# A minibinder against a PemK/MazF family toxin

The target is a type II toxin-antitoxin system toxin of the PemK/MazF family, from Tractidigestivibacter, and the sequence used may be a single domain of it. The site takes in its N-terminal strand, neighbouring strands and loops, and one face of its C-terminal helix.

Target sequence: MRPIVIIDERVSAVVAAKVTSAVPQERYLYCELADWQVEGLLRPSRAQVVPLFQVSRADVLRDTPLGTLTERDRVALQAALNAADGQGL

Starting binder sequence: DSSSKDYELLFEVFSRVKADPENASESDAKELANLMLNVKAELMKRRGFSREEFEAKKRKLRKALEEAVKNGDAKALIDIFDEVFSMKVVEIKN

A model of the two together, with the target as the first chain:
């Protein structure tokens, strides 16, 4: 399972935060997903805030989403993204 | 920091409208529409959209929001919010 959070959609690509349950790497920034279970994930997971990446729209399985972030996780993730932008990351 | 505050305010106004859309005030509907437009425009600037993509998406969003407010259609505002700010969790190929 290779989950992402869709952050934004461009004409040919999706801006994505990688979702992972793996050990956090020091060079990356993450936001913990408090409600991972109702969001369709199998394990306690985090969204990678830095770096974000782009995925071709053709590679995104949007017709069968795992879920949608809860309100508190959307607020937390956006706050982390904004903080990273303010630091120039 | 101000965009984090705006996003939190957007969420608060959205929650009020979503809780009782048939009785949502005109002022909340207008505030929700303005917050959605301003927050989305700021996010697009940060994501490096080309000027053409930015202007096209902003114009399309503004038109949809203006029509919903004009019609007093709080359910349309909720639908626009869900489309634009959903943050869906999806799988990718390979």
């Amino acid at each position: 399972m290779r989950p992402i959070v869709i952050i934004d959609e461009r004409v040919s690509a999706v801006v994505a935060a990688k979702v992972t349950s793996a050990v956090p790497q020091e060079r990356y920034l993450y936001c913990e997903l408090a409600d991972w279970q109702v969001e369709g994930l199998l394990r306690p997971s985090r969204a990678q805030v830095v770096p974000l990446f782009q995925v071709s729209r053709a590679d995104v399985l949007r017709d069968t989403p795992l879920g949608t972030l809860t309100e508190r996780d959307r607020v937390a993730l956006q706050a982390a993204l904004n903080a990273a932008d303010g630091q120039g990351l | 920091d101000s965009s984090s505050k705006d996003y939190e305010l957007l969420f608060e106004v959205f929650s009020r409208v979503k809780a009782d859309p048939e009785n949502a005030s005109e002022s909340d509907a207008k505030e929700l529409a303005n917050l959605m437009l301003n927050v989305k425009a700021e996010l697009m600037k940060r994501r490096g959209f080309s000027r053409e993509e930015f202007e096209a998406k902003k114009r399309k969003l503004r038109k949809a929001l203006e029509e919903a407010v004009k019609n007093g259609d709080a359910k349309a505002l909720i639908d626009i919010f869900d489309e634009v700010f959903s943050m869906k969790v999806v799988e990718i190929k390979n």

The 94-residue binder has four helices followed by a short strand, which pairs with the target's backbone. All structures and outcomes here are a model's predictions, unverified by experiment. Each candidate makes one or more replacements in the binder and is compared with the working design, the best version so far.

## Helix 4 and the terminal strand

The first candidate changes phenylalanine 81 to aspartate. In binder helix 4, Phe81 only grazes the target's Arg74. Computed binding goes down, and the model cannot place the binder with confidence. With no reliable contacts to read, one can only guess that a negative charge is poorly accommodated here, despite the nearby arginine.

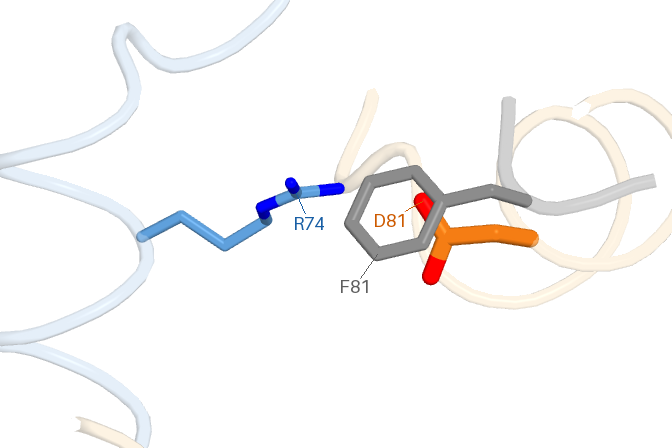
Phenylalanine 81 to aspartate beside target Arg74, with the old side chain in gray, the new one in orange and target residues in blue. Each close-up shows one of several predicted models, with close polar atoms joined by dashes; the discussion ignores those that don't recur across predictions.

Next comes valine 90 to leucine, in the binder's strand. Val90 makes a backbone hydrogen bond with target Ile4 and rests against target Ile4, Ile6, Val60 and Pro65. This candidate underperforms in silico. Leucine keeps the backbone bond but loses the packing on Ile4, and the distant salt bridge from binder Glu53 to target Arg10 disappears. Valine's compact, beta-branched shape probably suits both the strand and this hydrophobic patch better.

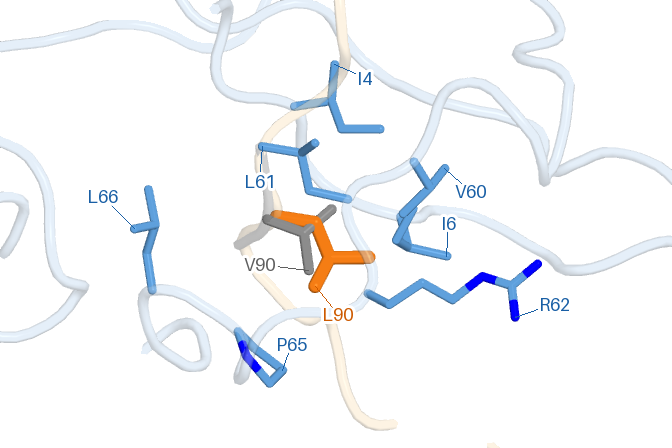
Valine 90 to leucine among target Ile4, Ile6, Val60 and Pro65.

Lysine 93 to proline alters the binder's tail, where Lys93 hydrogen-bonds to the backbone of target Ala58 and Asp59 and lies against Asp59 and Leu61. The ranking barely moves. Proline, which has no backbone NH to donate, keeps only the packing on Asp59, while binder Ile92 picks up target Phe53. The lost bonds may be worth little so near the chain's end. Lys93 stays.

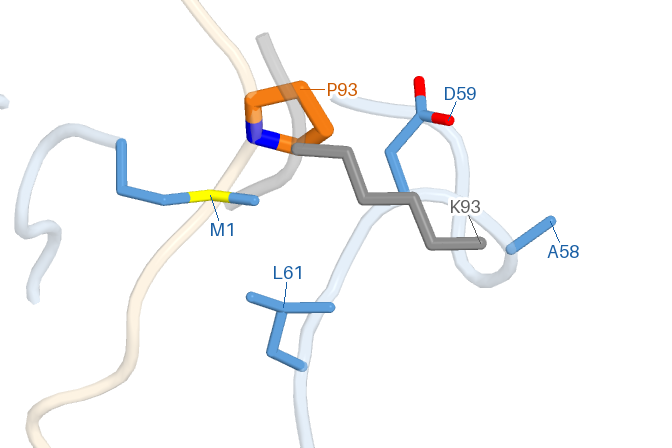
Lysine 93 to proline near target Ala58, Asp59 and Leu61.

## Helix 3 and the entry to the strand

In helix 3, a candidate changes glutamate 53 to glutamine. Glu53 forms a salt bridge with target Arg10, and both packs on target Val11 and hydrogen-bonds to its backbone. The replacement is computed to be unfavorable. Gln53 makes no lasting contact with the target. Since the two side chains are nearly the same size, the negative charge is probably what holds this position against the loop.

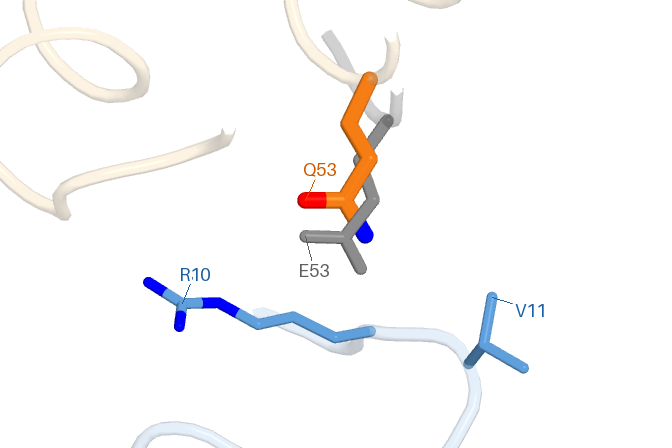
Glutamate 53 to glutamine beside target Arg10 and Val11.

Lysine 88 to phenylalanine falls at the start of the binder's strand, where Lys88 engages target Ile6 backbone to backbone. Computed binding is essentially unchanged. The backbone bond survives, and the ring settles against target Arg62 and Thr68 to no evident benefit. This position seems to contribute mainly through its backbone, and the lysine is kept.

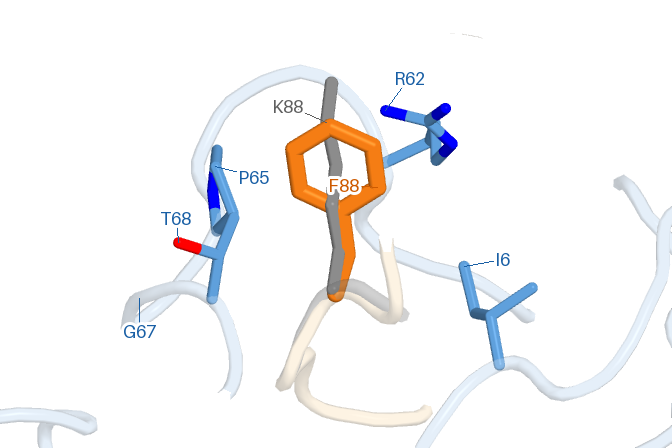
Lysine 88 to phenylalanine near target Ile6, Arg62 and Thr68.

Just before the strand, the next replacement is serine 86 to alanine. Ser86 brushes target Thr68 and Arg74. The candidate ranks level with the working design and is not adopted. Alanine lightly touches the same residues, along with target Ile6, suggesting that the hydroxyl does little at the interface.

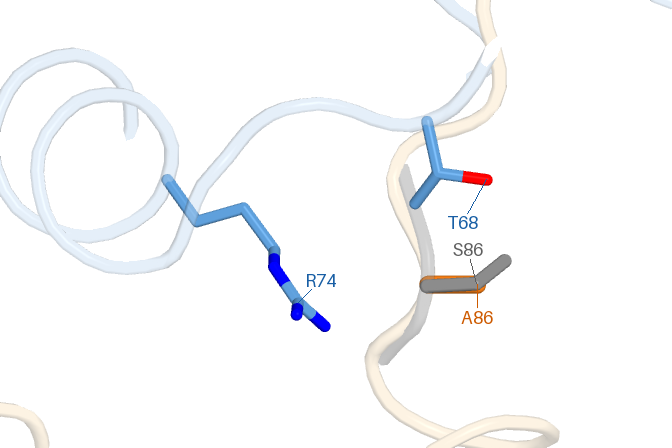
Serine 86 to alanine near target Thr68 and Arg74.

Back in helix 3, lysine 57 to histidine replaces a residue in faint contact with target Glu9. The two versions perform alike in silico. Histidine is just as loosely engaged, so there is probably little to lose in this arrangement. The working design is still the starting sequence.

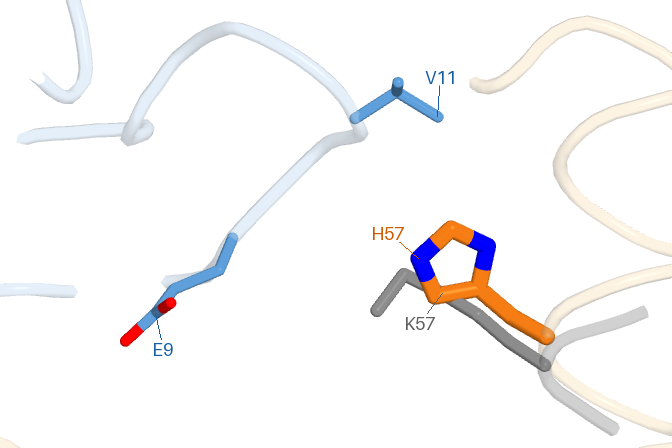
Lysine 57 to histidine near target Glu9 and Val11.

## Helices 1 and 2 and their surroundings

One candidate combines serine 15 to asparagine with leucine 43 to asparagine. Ser15, in helix 1, hardly reaches target Glu71, while Leu43, in helix 2, lies against target Gln78. Computed binding goes up sharply, and this becomes the working design. Asn15 hydrogen-bonds to Glu71 and Asn43 to Gln78, and binder Arg47 gains packing on target Val15 and Leu52. Amides can both donate and accept hydrogen bonds, which plausibly suits these polar residues of the target's helix. Neither replacement is tried alone, so the credit belongs to the pair.

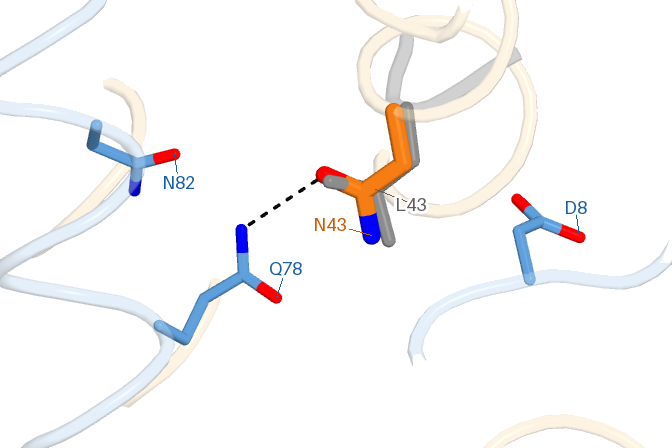
Leucine 43 to asparagine with target Asp8, Gln78 and Asn82.

The loop after helix 2 receives glycine 48 to asparagine together with phenylalanine 49 to arginine. The backbone of Gly48 hydrogen-bonds to target Arg10, and Phe49 covers target Asp8, Glu9 and Arg10. The pair ranks far worse. Asn48 only skims the target, Arg49 puts a positive charge beside Arg10, and binder Glu53 loses its salt bridge to that residue. Repulsion is a likely cause, though losing glycine's backbone freedom could also contribute.

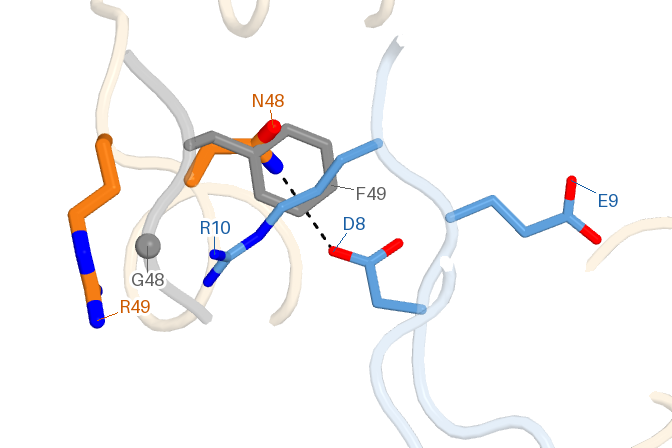
Glycine 48 to asparagine and phenylalanine 49 to arginine beside target Asp8, Glu9 and Arg10.

Another candidate pairs arginine 46 to aspartate with valine 89 to tryptophan. Arg46 hydrogen-bonds to target Asn82 and forms a salt bridge with target Asp85. Val89 pairs with the backbone of target Leu66 and Gly67 and packs on them and on Leu69. Computed binding drops steeply. Asp46 now faces the like-charged Asp85. Trp89 keeps the backbone pairing and spreads onto target Pro3, Val5, Gly40 and Leu41, but leaves Leu69. The charge reversal is an obvious suspect, yet the bulky ring cannot be cleared of blame.

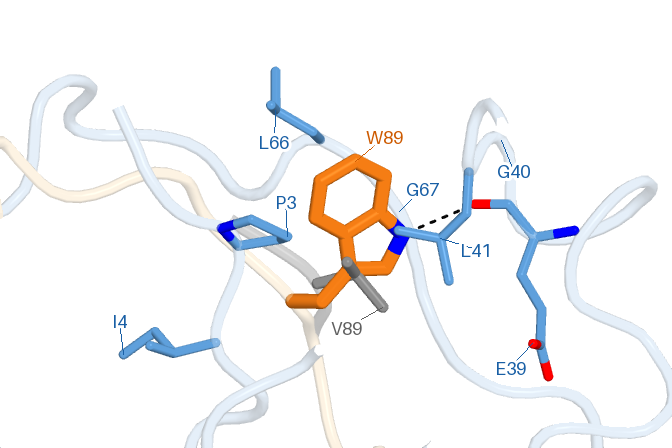
Valine 89 to tryptophan among target Pro3, Glu39, Gly40, Leu41, Leu66 and Gly67.

Serine 4 to histidine then comes with glutamate 53 to glutamine. Ser4 hydrogen-bonds to target Asn82, and Glu53 still holds target Arg10 and Val11. This candidate underperforms by a wide margin in silico. His4 rests on target Ala79, Gln53 again finds no stable partner, and binder Arg47 loses its salt bridge to target Asp85. Gln53 was unfavorable alone and probably explains part of the loss, while the histidine's share is unknown.

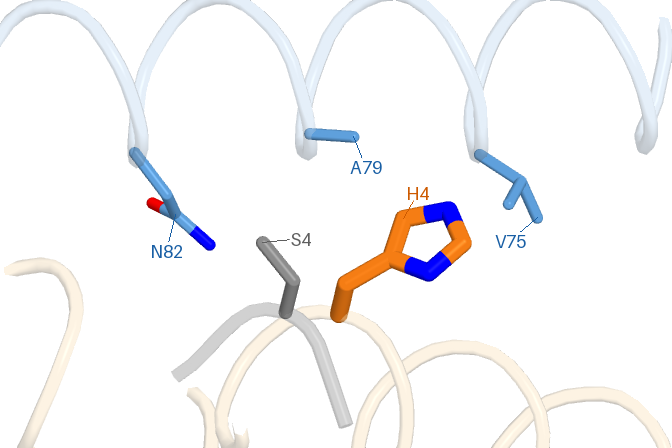
Serine 4 to histidine near target Val75, Ala79 and Asn82.

## Around target Arg74, and along the strand

Phenylalanine 81 to asparagine revisits the helix 4 residue that grazes target Arg74. Computed binding holds steady. Asn81 is equally marginal. Elsewhere, binder Lys57 gains a salt bridge to target Asp8 and binder Asn15 loses its bond to target Glu71, changes that may offset each other. The ring appears dispensable, which points to charge as aspartate's problem, although that was tried in a different background. Phe81 remains for now.

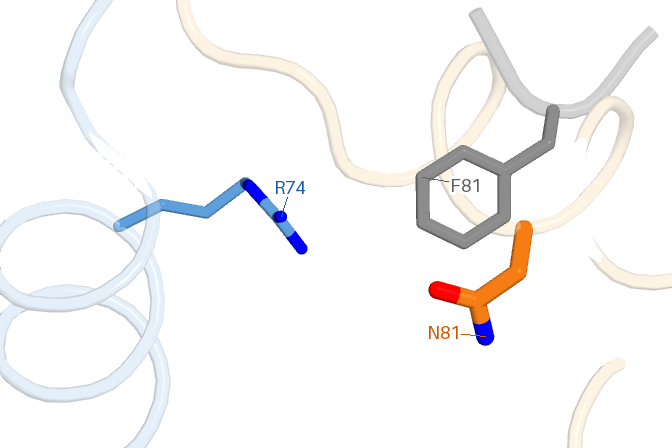
Phenylalanine 81 to asparagine near target Arg74.

In helix 1, the next replacement is phenylalanine 11 to glutamine. Phe11 lies across target Glu71, Arg74 and Val75. The candidate ranks better and takes over as the working design. Gln11 still packs on Glu71 and now hydrogen-bonds to Arg74, while binder Tyr7 and Phe81 also engage that arginine. A flexible polar side chain probably fits between these charged residues better than an aromatic ring.

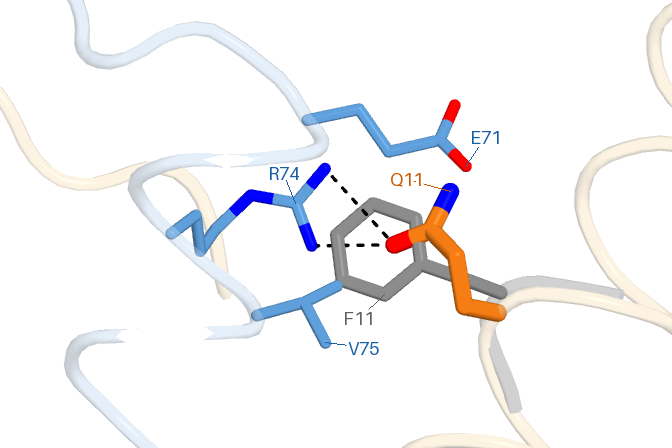
Phenylalanine 11 to glutamine with target Glu71, Arg74 and Val75.

Glutamate 91 to glutamine removes a charge from the binder's strand. Glu91 packs on target Met1 and Leu66 and pairs with the backbone of target Leu61. The replacement is computed to be neutral and is set aside. Gln91 preserves all these contacts. Unlike binder Glu53, this glutamate has no salt bridge with the target, which probably explains why its charge matters so little.

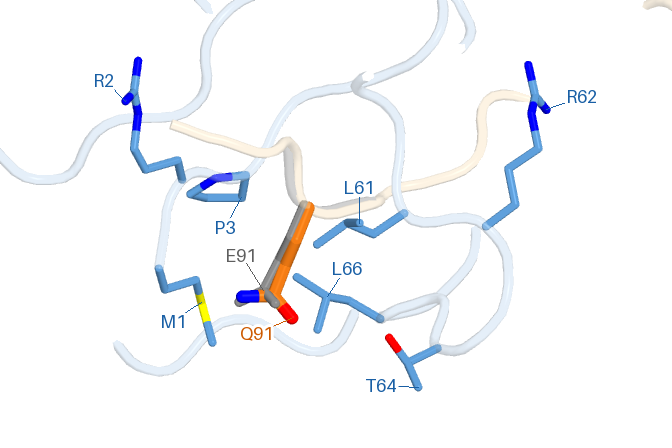
Glutamate 91 to glutamine near target Met1, Leu61 and Leu66.

Phenylalanine 81 to asparagine is now tried with Gln11 present, where Phe81 packs on target Arg74. It outperforms the working design in silico and is carried forward. Asn81 itself scarcely meets Arg74. Binder Tyr7 shifts from target Arg74 and Val75 to Ala79 and Asn82, and binder Asp1 reaches target Gly86. The gain may come from helix 1 settling differently, since the asparagine's own contacts do not explain it. A replacement's effect can depend on the rest of the sequence.

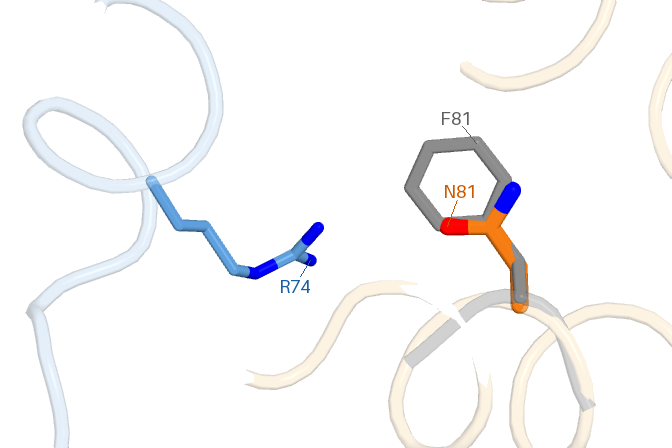
Phenylalanine 81 to asparagine near target Arg74, with the old binder laid onto the new pose.

## Helix 2 and the tail

A further candidate joins lysine 40 to methionine with isoleucine 92 to valine. Lys40 forms a salt bridge with target Asp8. Ile92 pairs with the backbone of target Arg2 and packs on Arg2, Ile4, Val55 and Val60. Computed binding goes down markedly. Met40 has no persistent target contact, and the shorter Val92 keeps its backbone bond but no longer packs on Arg2 or Val60. The lost charge pair, the thinner packing or both could be responsible.

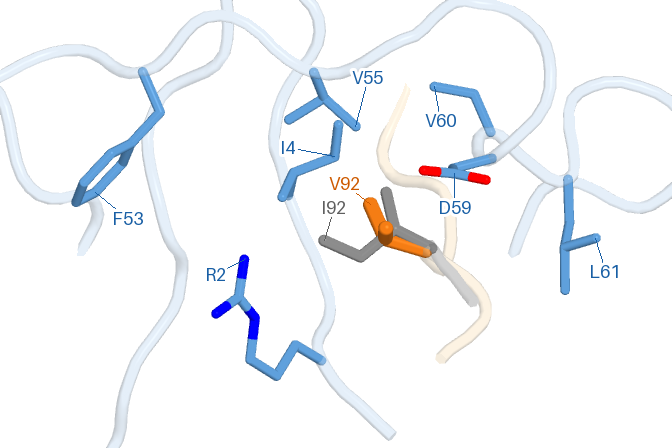
Isoleucine 92 to valine among target Arg2, Ile4, Val55 and Val60.

Valine 39 to serine changes a helix 2 residue that only just reaches target Asn82. The replacement is computed to be strongly unfavorable. Ser39 makes no steady contact, and binder Tyr7 loses its packing on target Gln78 and Ala79. So slight a direct contact does not explain the drop. Valine may instead support the packing of the binder's own helices.

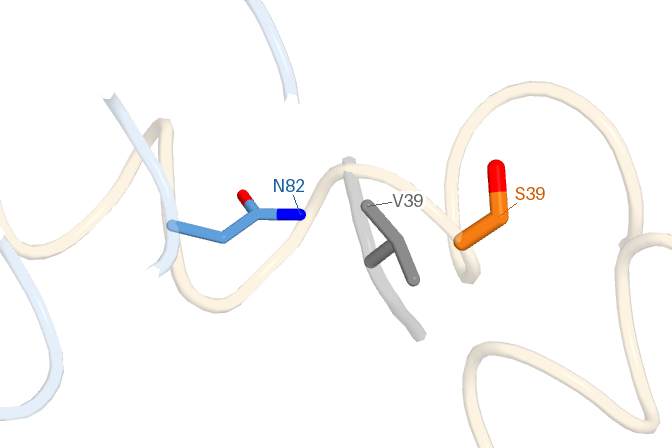
Valine 39 to serine near target Asn82.

## The resulting complex

The best design overall carries phenylalanine 11 to glutamine, serine 15 to asparagine, leucine 43 to asparagine and phenylalanine 81 to asparagine. It ranks far better than the start, and its interface is predicted with confidence.

Final binder sequence: DSSSKDYELLQEVFNRVKADPENASESDAKELANLMLNVKAENMKRRGFSREEFEAKKRKLRKALEEAVKNGDAKALIDINDEVFSMKVVEIKN

In this complex, binder Asn43 hydrogen-bonds to target Gln78 and Asn82, and binder Lys18 and Asp82 form salt bridges with target Glu71 and Arg74, respectively. The hydrogen bonds first seen from binder Gln11 and Asn15 are absent, so explanations resting on them remain tentative.

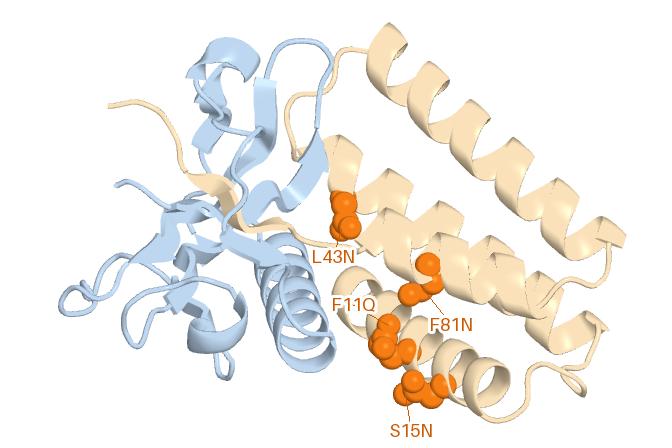
The whole final complex, with the target in pale blue, the binder in pale orange and side chains that differ from the start as orange spheres.

## What this target wants from a binder

The predictions favor an extended segment, binder residues 87 to 93, that pairs with the target's backbone and covers its hydrophobic side chains. Binder Met87, Val89, Val90 and Ile92 supply much of that packing. Valine is preferred to leucine at 90, while positions 88, 91 and 93 tolerate the replacements tried.

Around the target's charged residues, they favor opposite charges: binder Glu53 at target Arg10, binder Lys40 at target Asp8, and binder Arg46 and Arg47 at target Asp85. Only Glu53 is tested alone. Binder Gly48 and Phe49 complete the fit against the Arg10 loop.

Along the target's C-terminal helix, they favor neutral amides: glutamine at binder position 11, asparagines at 15 and 43 as a pair, and asparagine at 81 once Gln11 is present. They argue against aspartate at 81, serine in place of binder Val39, and combinations that set like charges beside target Arg10 or Asp85.